# Antibody variants against a winged helix DNA-binding domain-containing protein

The target is a winged helix DNA-binding domain-containing protein from Bacteroidota.

Target sequence: MGLIDNINKLFDHRIRLGIMSILMVNEEVDFNRLKELLNVTDGNLASHTKTLEKAEYIKIEKSFIGKKPNTRYAATPLGKLSFKKHIEALENIIKNQN

Starting antibody Fv, numbered sequentially along each chain: VH: QVQLQESGPGLVKPSETLSLTCTVSGFSISKGQWHWVRQAPGKGLEWLGVIGRDIGTLYNTPFTSRLTISVDTSKNQFSLKLSSVTAADTAVYYCARQRGGPLDHWGQGTLVTVSS VL: EIVLTQSPDFQSVTPKEKVTITCRASQSIGTWLHWYQQKPDQSPKLLIKHASTLQSGIPSRFSGSGSGTDFTLTINSLEAEDAATYYCQQYKDLPLTFGQGTKLEIK

Predicted complex (target, then binder):
Amino acid sequence: MGLIDNINKLFDHRIRLGIMSILMVNEEVDFNRLKELLNVTDGNLASHTKTLEKAEYIKIEKSFIGKKPNTRYAATPLGKLSFKKHIEALENIIKNQN
Amino acid sequence: QVQLQESGPGLVKPSETLSLTCTVSGFSISKGQWHWVRQAPGKGLEWLGVIGRDIGTLYNTPFTSRLTISVDTSKNQFSLKLSSVTAADTAVYYCARQRGGPLDHWGQGTLVTVSS
Amino acid sequence: EIVLTQSPDFQSVTPKEKVTITCRASQSIGTWLHWYQQKPDQSPKLLIKHASTLQSGIPSRFSGSGSGTDFTLTINSLEAEDAATYYCQQYKDLPLTFGQGTKLEIK
């Protein structure tokens, strides 16, 4: 097995890595909060969350608070498992370099 | 279009290993999450486990010591092995694909009877 | 582990009547709930995903509602072909769990 074979390419981008890290410790996060934490543009965040949604790693729920749009994000069980496995792969690379 | 079909022996002796294969057509097995679910005669559905390229395997707690799920990408198949079977393991075994959250495609099921 | 409890276990129903089946989760699962239909000697078939979204190809007489812990599957005008066992299933957490099933029979 190659050294980086267990690295998930979808998490090999700093913004998607950041999105998943935030959703691992927050049950649900809205668009504005996620944008603030990552310091990214609306379009950049929308593109990366769509990529993660297509992989079934996150769920995107669109709703309204009054008449104002509200988009909320949560990691799916598969997203959490995949991200945990990605982190374990990085740990194994470090440990095997002893 | 996507089709799943279970195959394997319908009769297994107690204490032996139950072995089943699910053949997938119309969809690449490397792209999905693949589940085994069983149903004892006259009973409800029981989830056994899942395998996926990015997640590896995960087994339902009662089965962690006896269950192995594996993939053969070259044959577009995934398999179930359940060791040390008893009469309580008699059931119809289903393979299923997960897409968008739910199990959207199921095989026809195969009855496995555990009897001496 | 999240336990799903369905009600009723069994119901004998008359064609064209409205039928309601409930599913209660042991803890909040948001809208992470799916409904399946299983006819005798057949594999389960997906009806409703994410509590309320009708699967493609499923008749519009089927509908789902609810969030949190209480969910309902409704058949607004029962047809004879709807005689089956119905299961709810959650995907909020692993392991996946199913309700015990609700069997509908035609009078």

All the structures and binding outcomes here are computed predictions, not measurements.

## Round 1: VH Q33H

VH Q33, in CDR-H1, rests against the target's L78. The predicted verdict on histidine here is a much improved binder, which becomes the incumbent, the design to beat.

VH H33 keeps the L78 contact, while VH Q98 reaches L78, VL L94 meets target L81, and VH R53 gains a backbone hydrogen bond to target K85. The ring may help seat the surrounding loops on this helix.

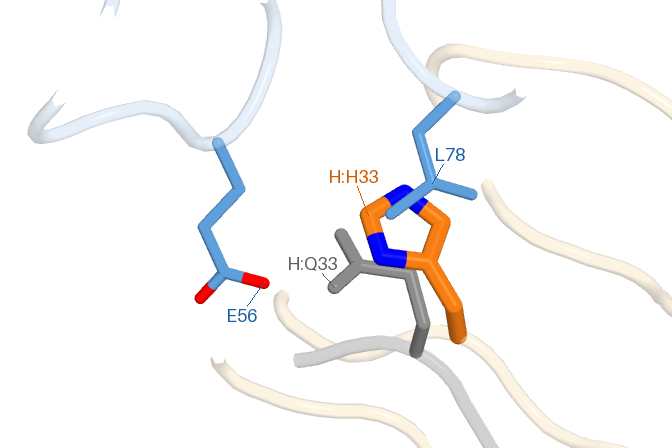
VH Q33H beside target E56 and L78, with the old side chain gray, the new one orange and target residues blue. Each close-up shows one of several predicted models, with close polar atoms joined by dashes; the text goes by what most predictions agree on, which may be fewer bonds.

## Round 2: VH G56F

VH G56, in CDR-H2, only grazes target K85. With phenylalanine present, the antibody's hold is predicted to loosen sharply.

The ring covers target L78, L81, S82 and K85, but VH R53, D54 and I55 each lose a contact. Its bulk probably displaces the loop.

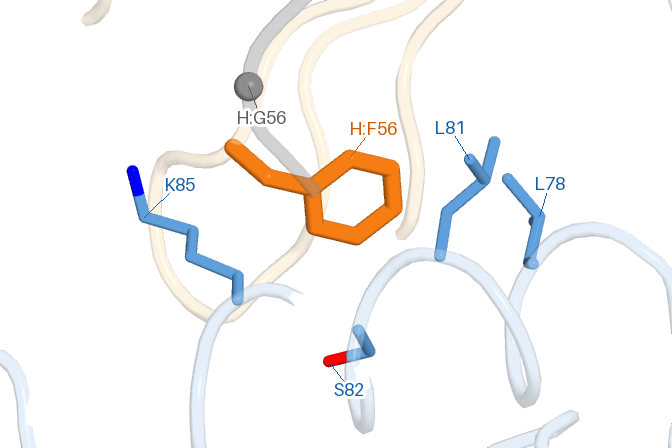
VH G56F with target L78, L81, S82 and K85.

## Round 3: VH G52N/VL W32S

VH G52, in CDR-H2, has no stable contact, while VL W32, in CDR-L1, lies against target K59, A74 and T76. As a result of the pair, predicted affinity drops steeply.

The asparagine finds no partner, the serine merely brushes target K59 and E61, and VH D54 lets go of target Y57. Either lost packing or a disturbed CDR-H2 could be responsible.

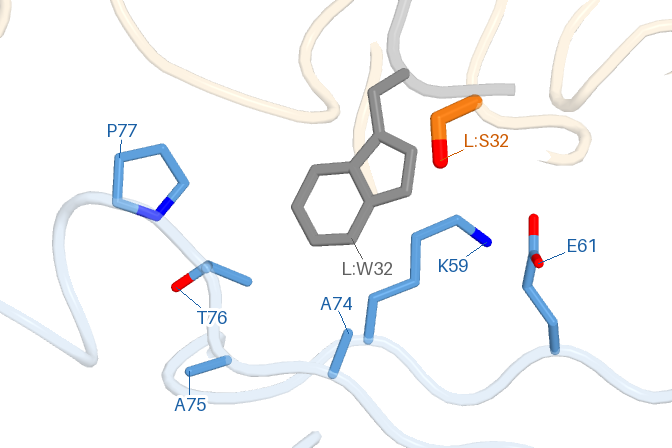
VL W32S with target K59, E61 and A74 through P77.

## Round 4: VL W32N

This round swaps the same tryptophan, over target K59, A74 and T76, for asparagine. The predicted call is little change in binding, so the incumbent stays.

VL N32 hydrogen bonds to K59, and VL Y91 picks up target P77. A polar contact can apparently stand in for the large ring.

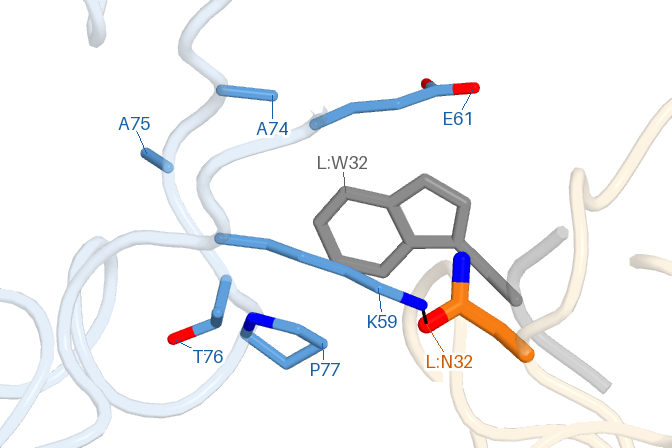
VL W32N with target K59, E61 and A74 through P77.

## Round 5: VH D54T

VH D54, in CDR-H2, hydrogen bonds to target Y57 and sits against Y57 and S82. If it becomes threonine, the complex is expected to form far less readily.

Threonine still bonds to Y57 and reaches target N8 and L10, while VH R53 loses its bond to K85. The new partners suggest a shifted, less favorable fit.

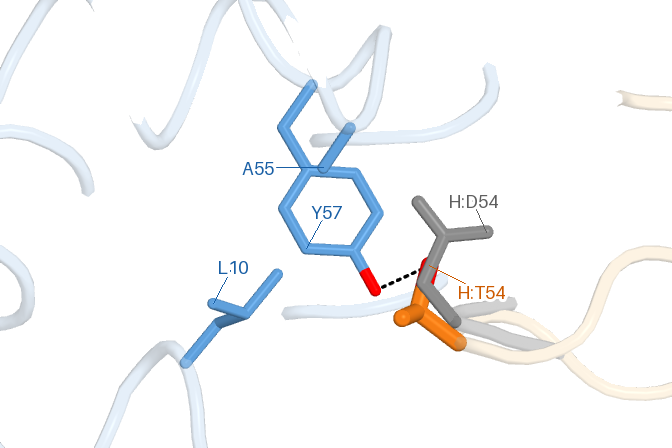
VH D54T with target L10, A55 and Y57, the old binder overlaid on the new pose.

## Round 6: VH R53K/D54E

VH R53 makes a backbone hydrogen bond to target K85, and VH D54 engages target Y57 and S82. The model suggests that these charge-preserving mutations leave affinity lower than before.

The lysine has no steady partner, and the glutamate lies against target N8 instead. Side-chain shape seems to matter here beyond charge alone.

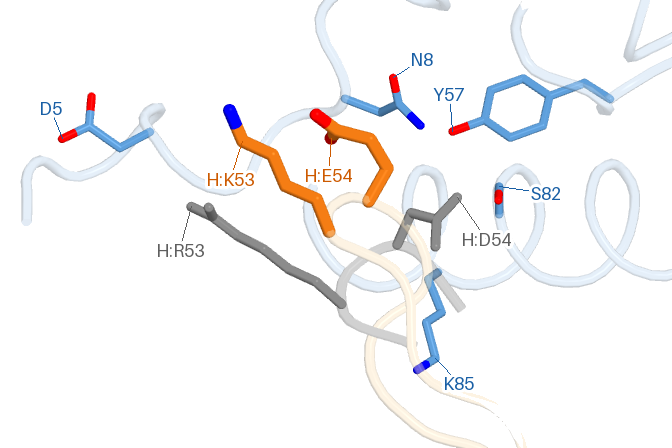
VH R53K/D54E with target D5, N8, Y57, S82 and K85.

## Round 7: VL W32Y/D93F

VL W32 covers target K59, A74 and T76, and VL D93, in CDR-L3, skims target P77. The computed verdict is a severely impaired binder.

Tyrosine keeps only K59, and phenylalanine makes little contact. VL T31 loses its hydrogen bond to target E61 and VL K92 its salt bridge to target E27, which may add to the cost.

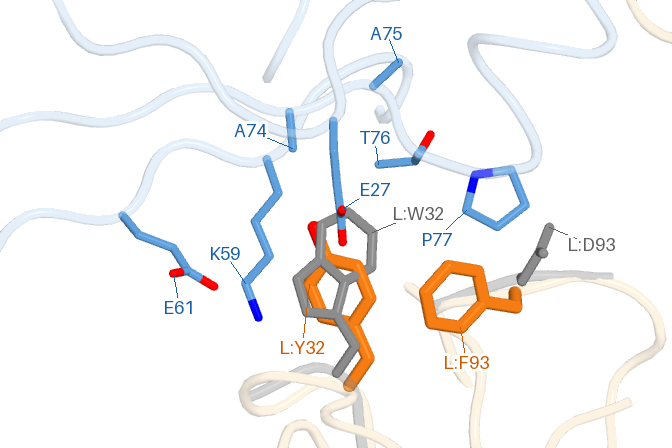
VL W32Y/D93F with target E27, K59, E61 and A74 through P77.

## Round 8: VH R99T/VL W32Y

VH R99, in CDR-H3, lightly touches target E56, and VL W32 spans target K59, A74 and T76. With both mutations present, the modelled grip weakens greatly.

Threonine remains marginal, and tyrosine again keeps only K59. Tyrosine may give up packing without supplying asparagine's hydrogen bond, but it is never tested alone.

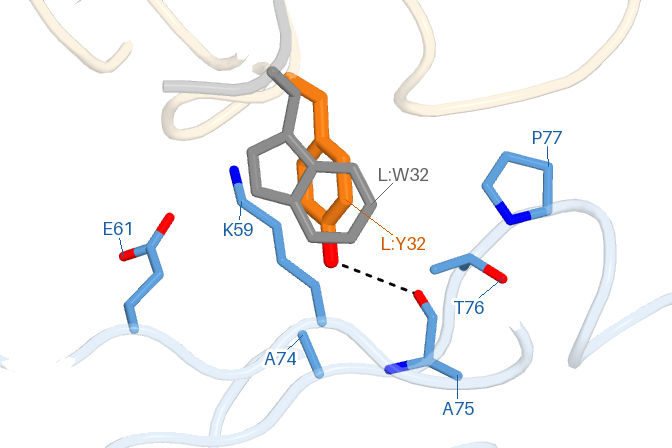
VL W32Y with target K59, E61 and A74 through P77.

## Round 9: VH G56L

Leucine replaces VH G56, the glycine that grazes target K85. As a result, predicted affinity decreases.

Leucine meets target L81 and K85, but VH R53 loses its bond to K85 and VH D54 separates from Y57. The penalty is milder than phenylalanine's, consistent with limited room.

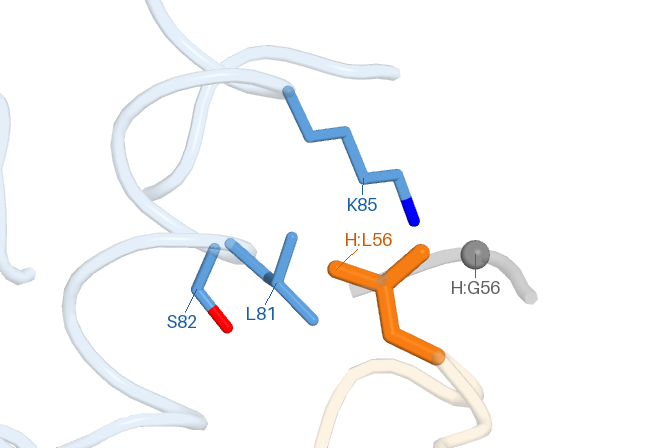
VH G56L with target L81, S82 and K85.

## Round 10: VH R99Y

Here tyrosine replaces VH R99, which hardly reaches target E56. The predicted call is reduced binding.

The tyrosine has no lasting contact, and the contacts do not explain the decline.

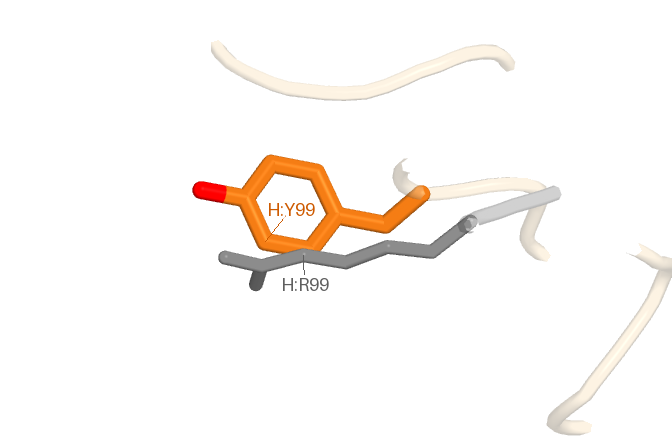
VH R99Y, the old binder overlaid on the new pose, with no target residue near enough to draw.

## Round 11: VH R99G/G101L

VH R99 and G101, both in CDR-H3, only brush target E56. If both are mutated, the complex is predicted to form more readily, and this variant becomes the incumbent.

VH L101 settles against target K59 and T76, VH H33 hydrogen bonds to E56, and VL H50 meets K59, though some contacts with target L78, L81 and K85 go. Leucine plausibly fills space beside the lysine's hydrocarbon stem, and glycine may help the loop adjust. Their contributions cannot be separated.

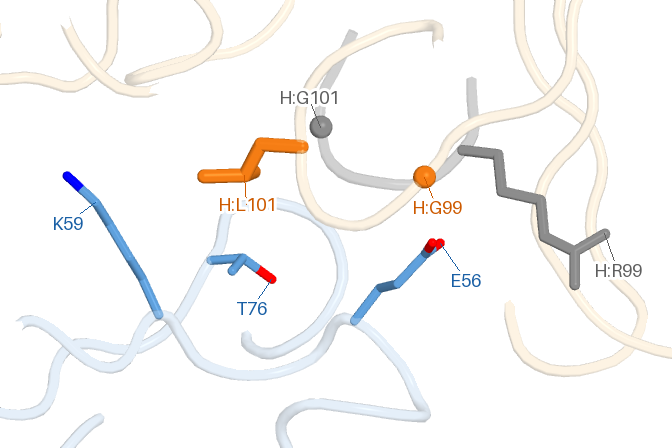
VH R99G/G101L with target E56, K59 and T76.

## Round 12: VH H33Q/G99F

VH H33 now bonds to target E56 and leans on L78, while VH G99 skims E56. The model suggests that this pair leaves affinity far below the incumbent's.

No reliable pose emerges, so contacts cannot be read. Round 1 makes the loss of histidine a suspect, and round 10 casts doubt on an aromatic ring at VH 99.

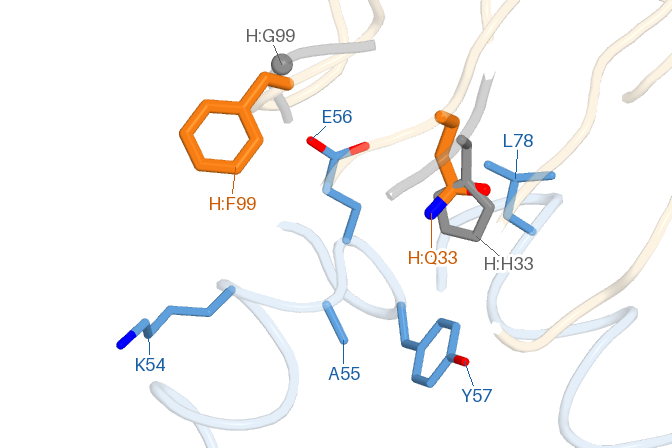
VH H33Q/G99F with target K54 through Y57 and L78.

## Round 13: VH G56E/G100D

VH G56 grazes target K85, and VH G100, in CDR-H3, makes a backbone hydrogen bond to target E56. The predicted verdict is an impaired binder.

The new glutamate bonds to target S82 and lies along K85, while VH D54 loses its packing on Y57. VH D100 keeps the backbone bond, but its negative charge may repel target E56.

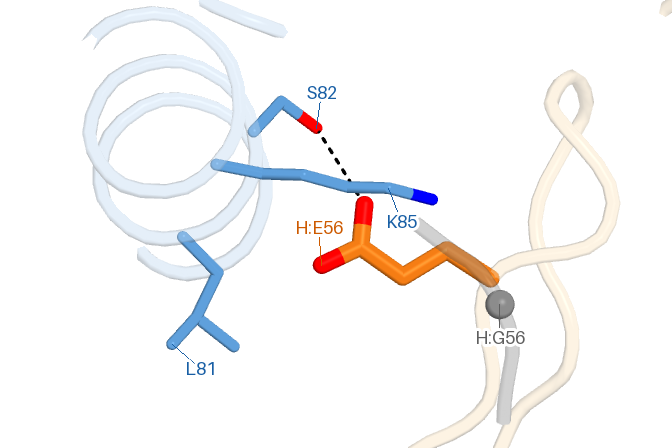
VH G56E with target L81, S82 and K85.

## Round 14: VH G56W/VL W32M

VH G56 sits at the edge of target K85, and VL W32 covers target K59, A74 and T76. With both replaced, the hold is expected to loosen considerably.

VH W56 presses on target S82 and K85, methionine retains only K59, and VH D54 leaves Y57. Crowding in CDR-H2 and thinner VL packing may both contribute.

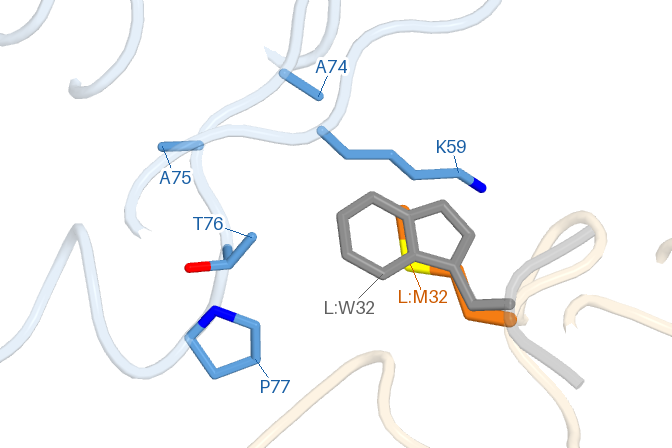
VL W32M with target K59 and A74 through P77.

## Round 15: VL D93F

VL D93, in glancing contact with target P77, now changes alone. Predicted affinity holds about level, and the incumbent stays.

Phenylalanine is just as peripheral, which probably explains the tolerance. This points toward VL W32Y as the problem in round 7, although the background differs.

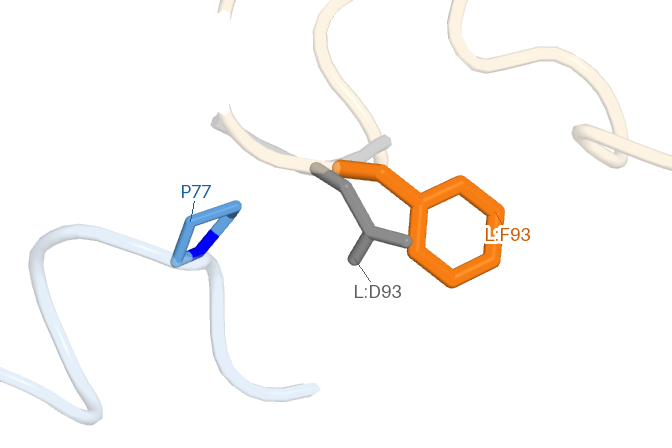
VL D93F with target P77.

## Round 16: VH G56V/L58A

VH G56 brushes target K85, and its CDR-H2 neighbor VH L58 has no stable contact in the incumbent. The predicted call is enhanced binding, and both mutations are kept.

Valine nestles against target L81, alanine grazes it, and VH V50 reaches target L78. VH D54 loses Y57 here too, so that loss alone cannot explain the earlier setbacks. Compact valine may fit where larger residues do not, or alanine may make room for it.

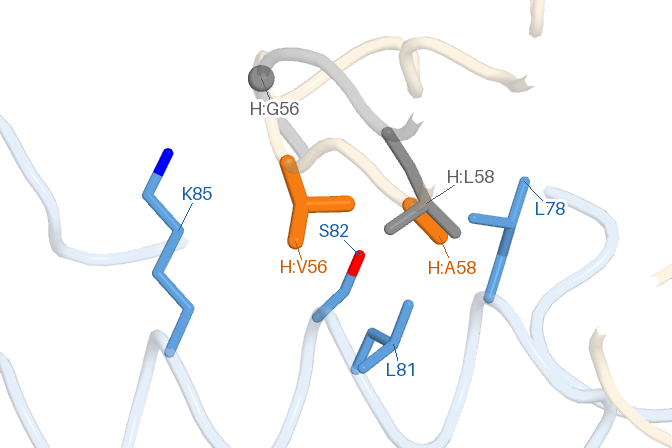
VH G56V/L58A with target L78, L81, S82 and K85.

## VH Q33H/G56V/L58A/R99G/G101L

The best design of the series carries these five VH mutations and an unchanged VL. It is predicted to bind far better than the start, with a confidently modelled interface.

Final sequence: VH: QVQLQESGPGLVKPSETLSLTCTVSGFSISKGHWHWVRQAPGKGLEWLGVIGRDIVTAYNTPFTSRLTISVDTSKNQFSLKLSSVTAADTAVYYCARQGGLPLDHWGQGTLVTVSS VL: EIVLTQSPDFQSVTPKEKVTITCRASQSIGTWLHWYQQKPDQSPKLLIKHASTLQSGIPSRFSGSGSGTDFTLTINSLEAEDAATYYCQQYKDLPLTFGQGTKLEIK

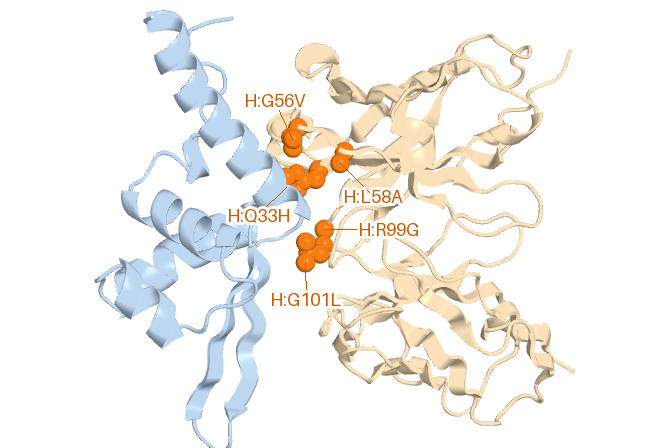
The whole final complex, with the target pale blue, the binder pale orange and side chains that differ from the start as orange spheres.

## What this target wants from a binder

Along the target helix bearing P77, L78 and L81, the predictions favor close nonpolar packing, supplied by VH V50 and V56 and by VL Y91 and L94. Histidine at VH 33, spanning target A55, E56 and L78, is the clearest single preference. Valine at VH 56 is favored together with alanine at VH 58.

Around target E56, K59 and T76, they favor glycine at VH 99 paired with leucine at VH 101, while VH Q98 and the CDR-H3 backbone hydrogen bond to E56. VL 32 can offer either tryptophan's broad surface or asparagine's hydrogen bond. Polar contacts complete the site: VH D54 with target S82 and K85, VL T31 with target K59 and E61, and VL K92 with target E27.

The predictions argue against bulky residues at VH 56, aromatics at VH 99 and threonine at VH 54. On evidence from paired mutations only, they also discourage glutamate at VH 54 or 56, aspartate at VH 100, and serine, tyrosine or methionine at VL 32. A side chain that touches more of the target can still lower predicted affinity, so check what its neighbors give up.